The target, an SMI1/KNR4 family protein from Escherichia: MKLKKALDYTFLINKLKAQGIIFYAGLSEAEITAIEQTFNFRFPLDYKAFLHNALPATEGFIHWRQTLHSGKMEREVKQRLKIPLDGILYDVMKNNFWFDIWGEKLLNLDSRKDHFDKISNQCPVLIPLYKHRYMSTSSYTGGNPVYSIYNSDIICAGNDLSSWIKTEFNLSLPGNYQTDKKPVQFWDDFL

The starting design, a helical minibinder of 82 residues: MVELTPERLARKLLALAERFGKPGDPKLEDALRAALRYEEYRDDPEEFVRLMREAFLEWAKGNRELEMRVRAAFDQYDRRKR

Computed backbone of the complex, before any changes:
Amino acid sequence: MKLKKALDYTFLINKLKAQGIIFYAGLSEAEITAIEQTFNFRFPLDYKAFLHNALPATEGFIHWRQTLHSGKMEREVKQRLKIPLDGILYDVMKNNFWFDIWGEKLLNLDSRKDHFDKISNQCPVLIPLYKHRYMSTSSYTGGNPVYSIYNSDIICAGNDLSSWIKTEFNLSLPGNYQTDKKPVQFWDDFL
Amino acid sequence: MVELTPERLARKLLALAERFGKPGDPKLEDALRAALRYEEYRDDPEEFVRLMREAFLEWAKGNRELEMRVRAAFDQYDRRKR
Repeated sequence: MKLKKALDYTFLINKLKAQGIIFYAGLSEAEITAIEQTFNFRFPLDYKAFLHNALPATEGFIHWRQTLHSGKMEREVKQRLKIPLDGILYDVMKNNFWFDIWGEKLLNLDSRKDHFDKISNQCPVLIPLYKHRYMSTSSYTGGNPVYSIYNSDIICAGNDLSSWIKTEFNLSLPGNYQTDKKPVQFWDDFL
Repeated sequence: MVELTPERLARKLLALAERFGKPGDPKLEDALRAALRYEEYRDDPEEFVRLMREAFLEWAKGNRELEMRVRAAFDQYDRRKR
């Protein structure tokens, strides 16, 4: 019951349309599969269901369909996927950002970068949602937190997709759902 | 869980000011003044944090992304002093 309710985005999408957000037809299963193969990740089931229902097109959203038809758009989204780790690395290299739990901060910048790369090697992939918002892919079944990311300044923007949508777009929705945030390795260290 | 002291909180808030601040904004100047005076409040960390909260929330008012980040910093501090 909770999974079926979480996968039915018609109500939320209608609320977003009422706020002026433009939607195109949802992604087909073939399109979703092609995107997943192109970018080497799998959409968590809740975001997949949302995108299958309707594809948001308003400024700030990811033009997933266009990545299949434009090499420029494909490259832009590939770069977006690198931004979360690249932003942290920038602060590591330029602003001396380092958590004590990562061990000794090396003075040699090449060695420091190598150490950061080892630390971050197995972190869950974050996929872009909207502007600076990224969803973790750590749980395939869904309910992953959404982060807002500016370099090493990383915060939780929503405990799951629906909670994030409600908050981001100031939706007045019936019901009071308390959603626990699923833990996410590496990324939660910033919270 | 990384420990968050009032001094570390101030550093986080100053980093937000650097990223989002506009030169000449009097609310930014008030917020910076509050965060840079941690030594003056070493014996009263609750008052130091209270003053920062007032100044930074006022500075963030009207900017949704900034307000979200300022509130998150204080929420993090509140969790980690418990």

The site includes the target's strand residues Arg133, Ser148, Tyr150, Asp153 and Ile155, with helices and loops contributing Phe99, Glu168 and the end of the chain, Asp189 to Leu191. The structures and binding effects described here are computed predictions, not laboratory measurements.

Each mutant is made from the template, meaning the best design so far. Substitutions always refer to the binder. The first template is the starting design, which has no reliable placement on the target.

## Mutant 1: position 68

Q: What happens on changing methionine 68 to leucine, in helix 4?

A: Predicted binding is reduced, so the template stays. Leucine is hydrophobic like methionine, but branched and less flexible. Neither design is placed with confidence, so contacts cannot explain the difference.

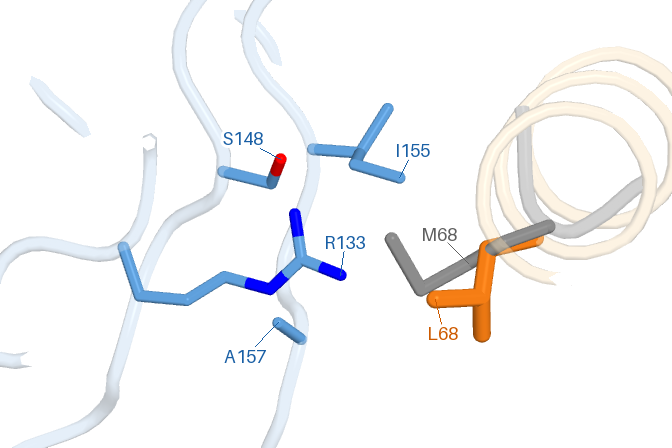
Methionine 68 to leucine, with the old side chain gray, the new one orange, and target residues Arg133, Ser148, Ile155 and Ala157 blue. Here and below, any dashes link polar atoms that lie close in one sampled model; some don't hold up in repeat predictions, and the text doesn't count them.

## Mutant 2: positions 68, 69 and 80

Q: What about methionine 68 to tyrosine, arginine 69 to tyrosine and arginine 80 to valine?

A: This mutant is predicted to bind more weakly and is dropped. Helix 4 loses positive charge and gains aromatic rings, but the binder's position remains too uncertain to assign a cause.

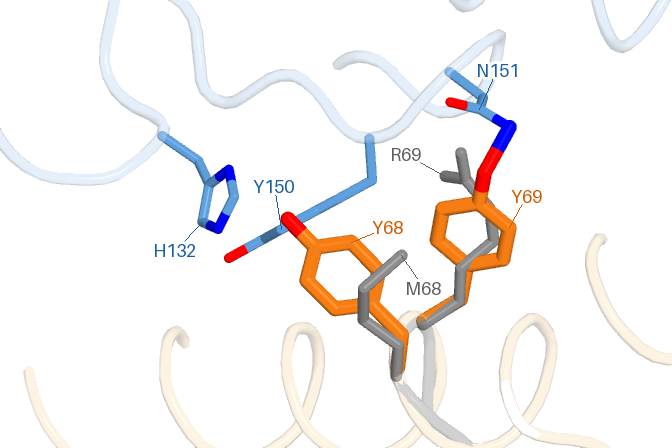
Arginine 69 to tyrosine and methionine 68 to tyrosine near target His132, Tyr150 and Asn151, with the old binder laid onto the new pose.

## Mutant 3: positions 64 and 80

Q: How does helix 4 respond to arginine 64 to valine with arginine 80 to lysine?

A: Predicted binding is reduced, and the starting design remains the template. The first substitution removes a charge and the second preserves one. There is still no dependable interface to interpret.

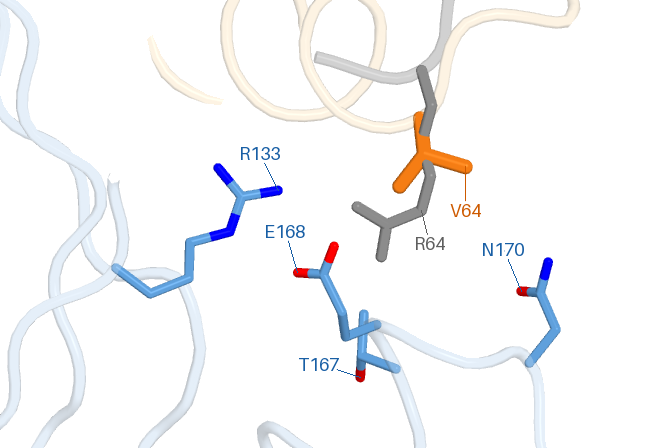
Arginine 64 to valine, with target Arg133, Thr167, Glu168 and Asn170.

## Mutant 4: positions 28 and 69

Q: What follows from leucine 28 to arginine, in helix 2, and arginine 69 to histidine, in helix 4?

A: Predicted binding is improved, and this mutant becomes the template. The binder now has a defined position. Its His69 hydrogen bonds to target Ser148 and Asp153, and nestles against them, Tyr150 and Ile155. Histidine's compact ring can both donate and accept hydrogen bonds, which plausibly suits this partly polar, partly hydrophobic patch. Binder Arg28 makes no lasting contact, so His69 is the likelier cause, although the two are not tested separately.

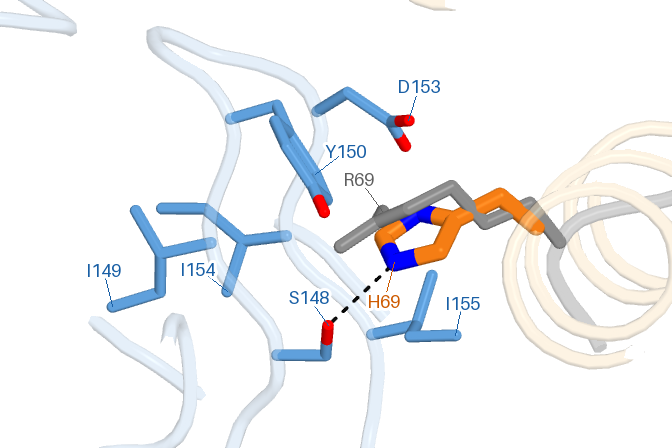
Arginine 69 to histidine among target residues including Ser148, Tyr150, Asp153 and Ile155.

## Mutant 5: positions 2, 20 and 72

Q: What is the effect of valine 2 to serine, phenylalanine 20 to tyrosine and alanine 72 to leucine?

A: The mutant is predicted to bind far more weakly and is discarded. In the template, the binder's loop residue Val2 rests against target Phe99 and Ile101, Phe20 in helix 1 meets target Tyr150, and Ala72 in helix 4 meets target Ile155. The mutant can no longer be placed reliably. Serine may give up hydrophobic contact, or either larger side chain may crowd the interface.

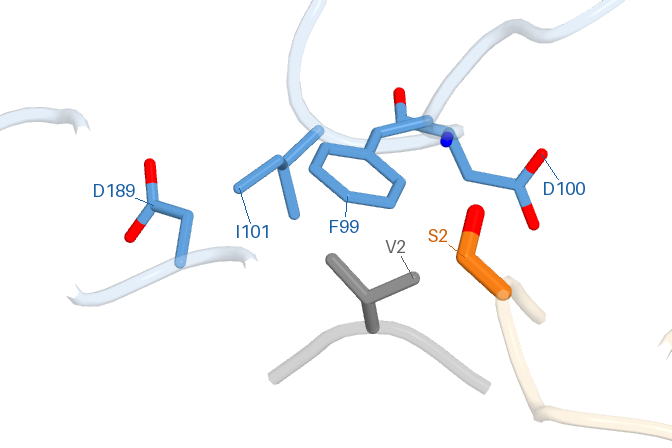
Valine 2 to serine near target Phe99, Asp100, Ile101 and Asp189, with the mutant laid onto the template's pose.

## Mutant 6: position 26

Q: How does proline 26 to glutamate, in helix 2, affect the design?

A: Predicted binding is essentially unchanged, and the template keeps proline. Neither residue consistently touches the target, which probably explains why the added charge matters little.

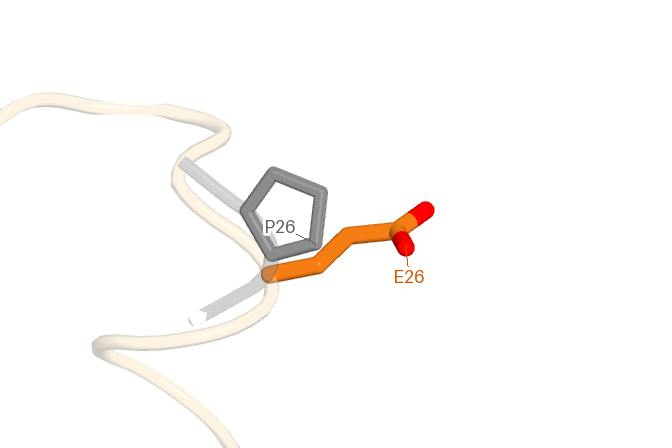
Proline 26 to glutamate, with no target residue close enough to draw.

## Mutant 7: positions 69 and 79

Q: What comes of histidine 69 to valine together with arginine 79 to valine?

A: Predicted binding is greatly reduced, so neither is kept. Valine's side chain cannot reproduce the hydrogen bonds from binder His69 to target Ser148 and Asp153, or from binder Arg79, late in helix 4, to the backbone of target Leu191. The binder's placement becomes uncertain, and either loss could contribute.

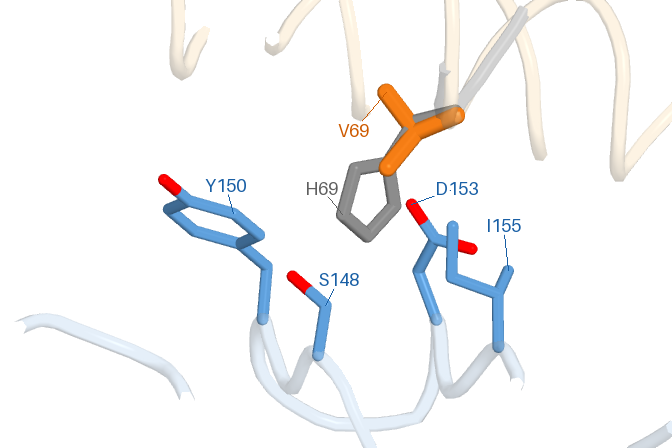
Histidine 69 to valine near target Ser148, Tyr150, Asp153 and Ile155, with the mutant laid onto the template's pose.

## Mutant 8: positions 16, 68 and 76

Q: How do leucine 16 to asparagine, methionine 68 to leucine and glutamine 76 to arginine fare together?

A: The mutant is predicted to bind more tightly, and all three enter the template. In helix 1, Leu16 only grazes target Asp153, whereas the amide of Asn16 hydrogen bonds to it. Binder Leu68 preserves methionine's contact with target Ile155. Binder Arg76 still lies against target Leu191 but lacks glutamine's hydrogen bond to the Phe190 backbone.

Elsewhere, binder Arg8 gains hydrogen bonds to the backbone of target Asp189 and Phe190, and binder Val2 reaches Asp189, while binder Arg79 and Arg80 release the Leu191 backbone. No single substitution can take the credit. Leu68 alone reduces predicted binding in the starting design, so its effect may depend on context or be outweighed here.

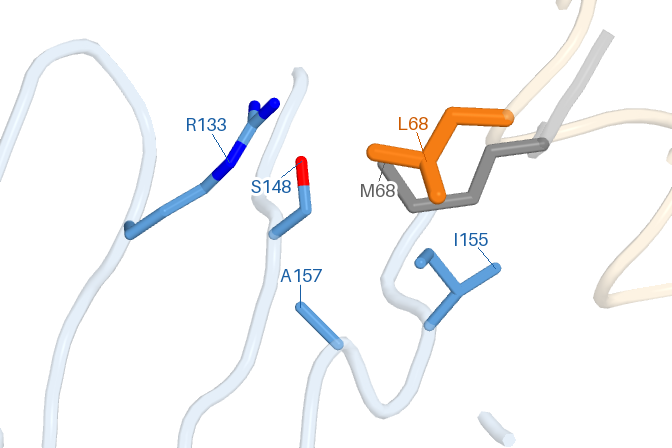
Methionine 68 to leucine, with target Arg133, Ser148, Ile155 and Ala157.

## Mutant 9: positions 53 and 66

Q: What about arginine 53 to lysine, in helix 3, with leucine 66 to alanine, in helix 4?

A: Predicted binding is improved, and both are carried forward. Neither position holds a steady contact with the target before or after, and binder Asn16 even loses its hydrogen bond to target Asp153. The contacts do not explain this gain.

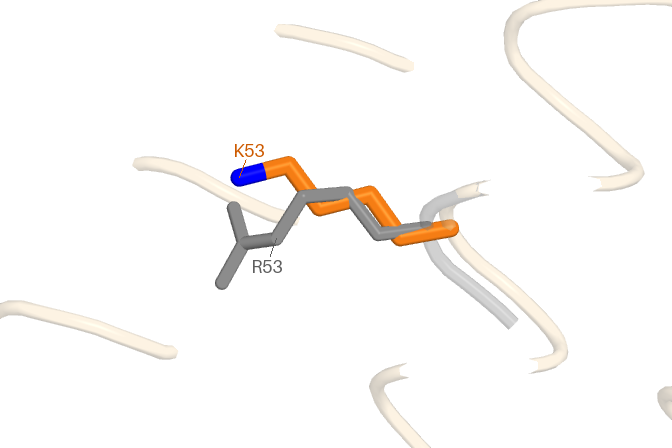
Arginine 53 to lysine, with no target residue near enough to show.

## Mutant 10: positions 64 and 72

Q: What happens with arginine 64 to proline and alanine 72 to glutamine?

A: Predicted binding is sharply reduced, and the template stands. Binder Arg64 lies against target Glu168, forming a salt bridge and a hydrogen bond to its backbone. Proline keeps none of this, and binder Glu65 also loses its packing against target Tyr150.

Binder Gln72 retains contact with target Ile155 and adds packing and a backbone hydrogen bond at Cys156, while binder Asn16 bonds to target Asp153 again. New hydrogen bonds thus guarantee nothing: the loss at Glu168, or extra bulk at position 72, may outweigh them.

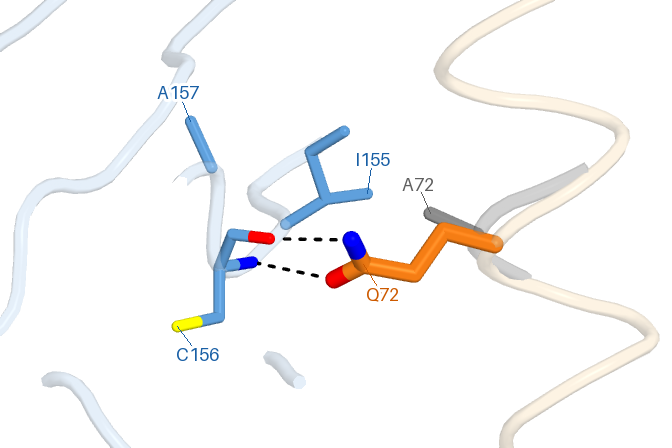
Alanine 72 to glutamine, with target Ile155, Cys156 and Ala157.

## Mutant 11: position 12

Q: What does lysine 12 to valine do in helix 1?

A: This mutant is predicted to bind much more weakly, so lysine stays. Binder Lys12 forms a salt bridge with target Asp153 and hydrogen bonds to the backbone of Ile154 and Phe190. Short, uncharged valine merely brushes Asp153. Binder Arg8 also loses its hydrogen bonds to the end of the target chain, and new bonds to the target backbone from binder Arg64, Arg76 and Arg79 do not compensate. This lone substitution isolates the importance of Lys12, which probably lies in its reach and charge.

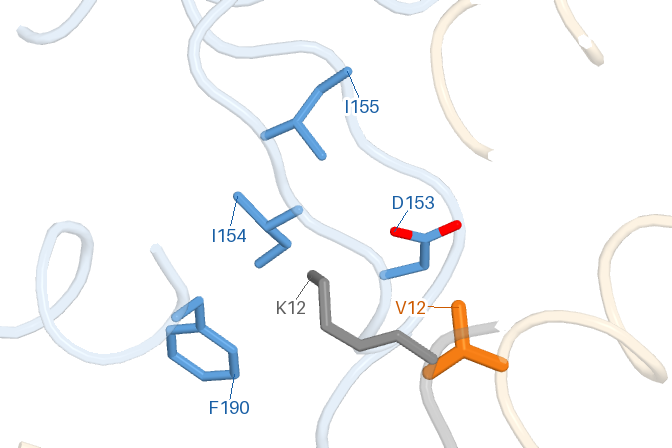
Lysine 12 to valine, with target Asp153, Ile154, Ile155 and Phe190.

## Mutant 12: positions 8 and 64

Q: What results from arginine 8 to lysine, in helix 1, plus arginine 64 to methionine?

A: Predicted binding is reduced, and the template keeps both arginines. Binder Arg8 leans on target Phe99 and hydrogen bonds to the backbone of Asp189, Phe190 and Leu191. Lysine has the same charge but finds no stable contact, suggesting that arginine's broad guanidinium group matters. Binder Met64 still touches target Glu168, without the salt bridge or hydrogen bond.

Binder Lys12 also loses its bonds to the target backbone and Val2 leaves target Asp189, although binder Arg76 and Arg79 gain backbone bonds. Either substitution could account for the decline.

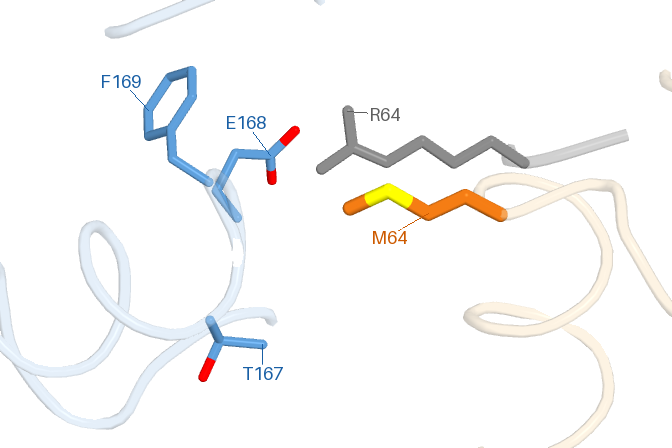
Arginine 64 to methionine, with target Thr167, Glu168 and Phe169.

## Mutant 13: positions 69 and 72

Q: How does the design respond to histidine 69 to lysine and alanine 72 to methionine?

A: Predicted binding is greatly reduced, and the mutant is set aside. It has no trustworthy placement. Long, flexible side chains replace compact ones that both touch target Ile155, so crowding is plausible, as is loss of histidine's hydrogen bonding to target Ser148 and Asp153.

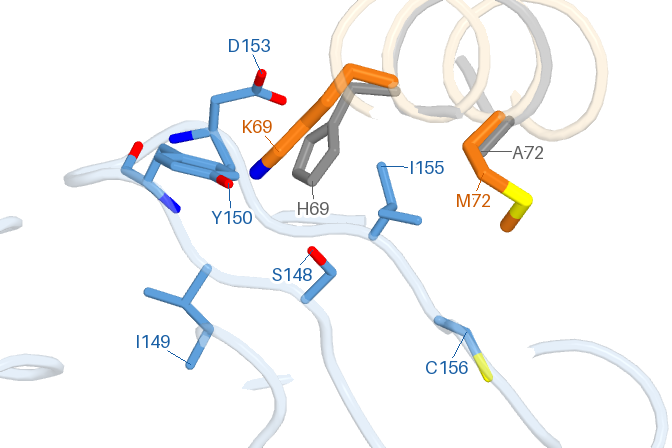
Histidine 69 to lysine and alanine 72 to methionine near target Ser148, Tyr150, Asp153 and Ile155, with the mutant laid onto the template's pose.

## Mutant 14: position 63

Q: What is the effect of asparagine 63 to aspartate, in the loop before helix 4?

A: The mutant is predicted to bind more tightly and becomes the template. Neither residue steadily contacts the target, so the effect appears indirect. Binder Lys12 now packs against target Asp153, and binder Asn16 regains its hydrogen bond there and touches target Tyr150, which binder Arg19 leaves. Aspartate often stabilizes the start of a helix, one possible explanation here.

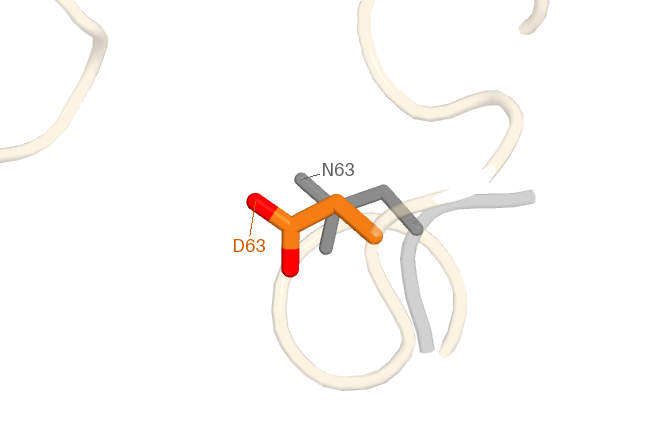
Asparagine 63 to aspartate, with no target residue within drawing range.

## Mutant 15: position 18

Q: What follows from glutamate 18 to serine, in helix 1?

A: Predicted binding is about unchanged, so glutamate stays. Binder Glu18 only skims target Asn95, and serine makes no persistent contact. So marginal a touch seems to contribute little.

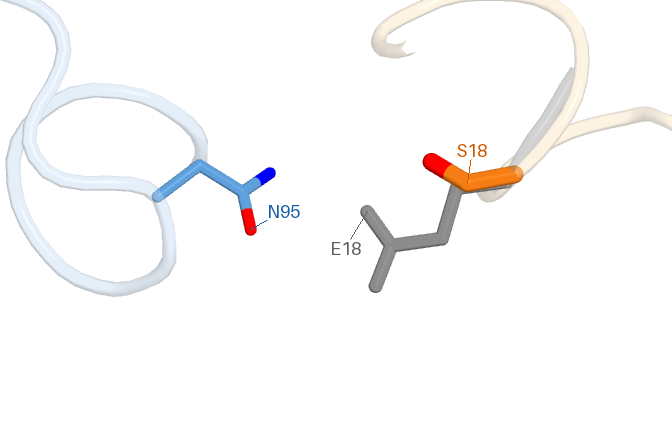
Glutamate 18 to serine, with target Asn95.

## What the target wants

The best design is mutant 14, predicted to bind far more tightly than the start, with a confidently modelled interface. It carries Asn16, Arg28, Lys53, Asp63, Ala66, Leu68, His69 and Arg76.

Its sequence: MVELTPERLARKLLANAERFGKPGDPKREDALRAALRYEEYRDDPEEFVRLMKEAFLEWAKGDREAELHVRAAFDRYDRRKR

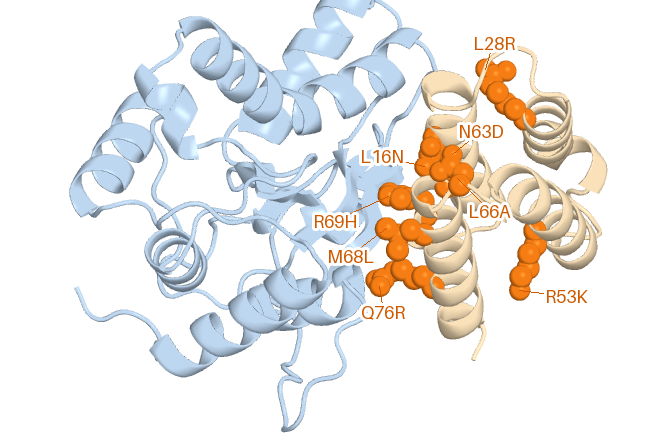
The final complex, with the target pale blue, the binder pale orange and side chains that differ from the start as orange spheres.

The predictions favor an interface carried by binder helices 1 and 4. On helix 1, they favor lysine at 12 for target Asp153 and nearby backbone, arginine at 8 for the end of the target chain, and a small hydrogen bond donor at 16. On helix 4, they favor histidine at 69 for target Ser148 and Asp153, arginine at 64 for target Glu168, and a small residue at 72 against target Ile155. Binder Val2, Phe20 and Leu68 add hydrophobic contact with target Phe99, Tyr150 and Ile155, respectively.

The predictions argue against replacing Lys12 with a short hydrophobic residue. Less certainly, because those substitutions come in groups, they disfavor replacing His69 or Arg8, neutralizing Arg64 and enlarging Ala72. They also favor aspartate at 63, so positions outside the contact surface deserve attention too.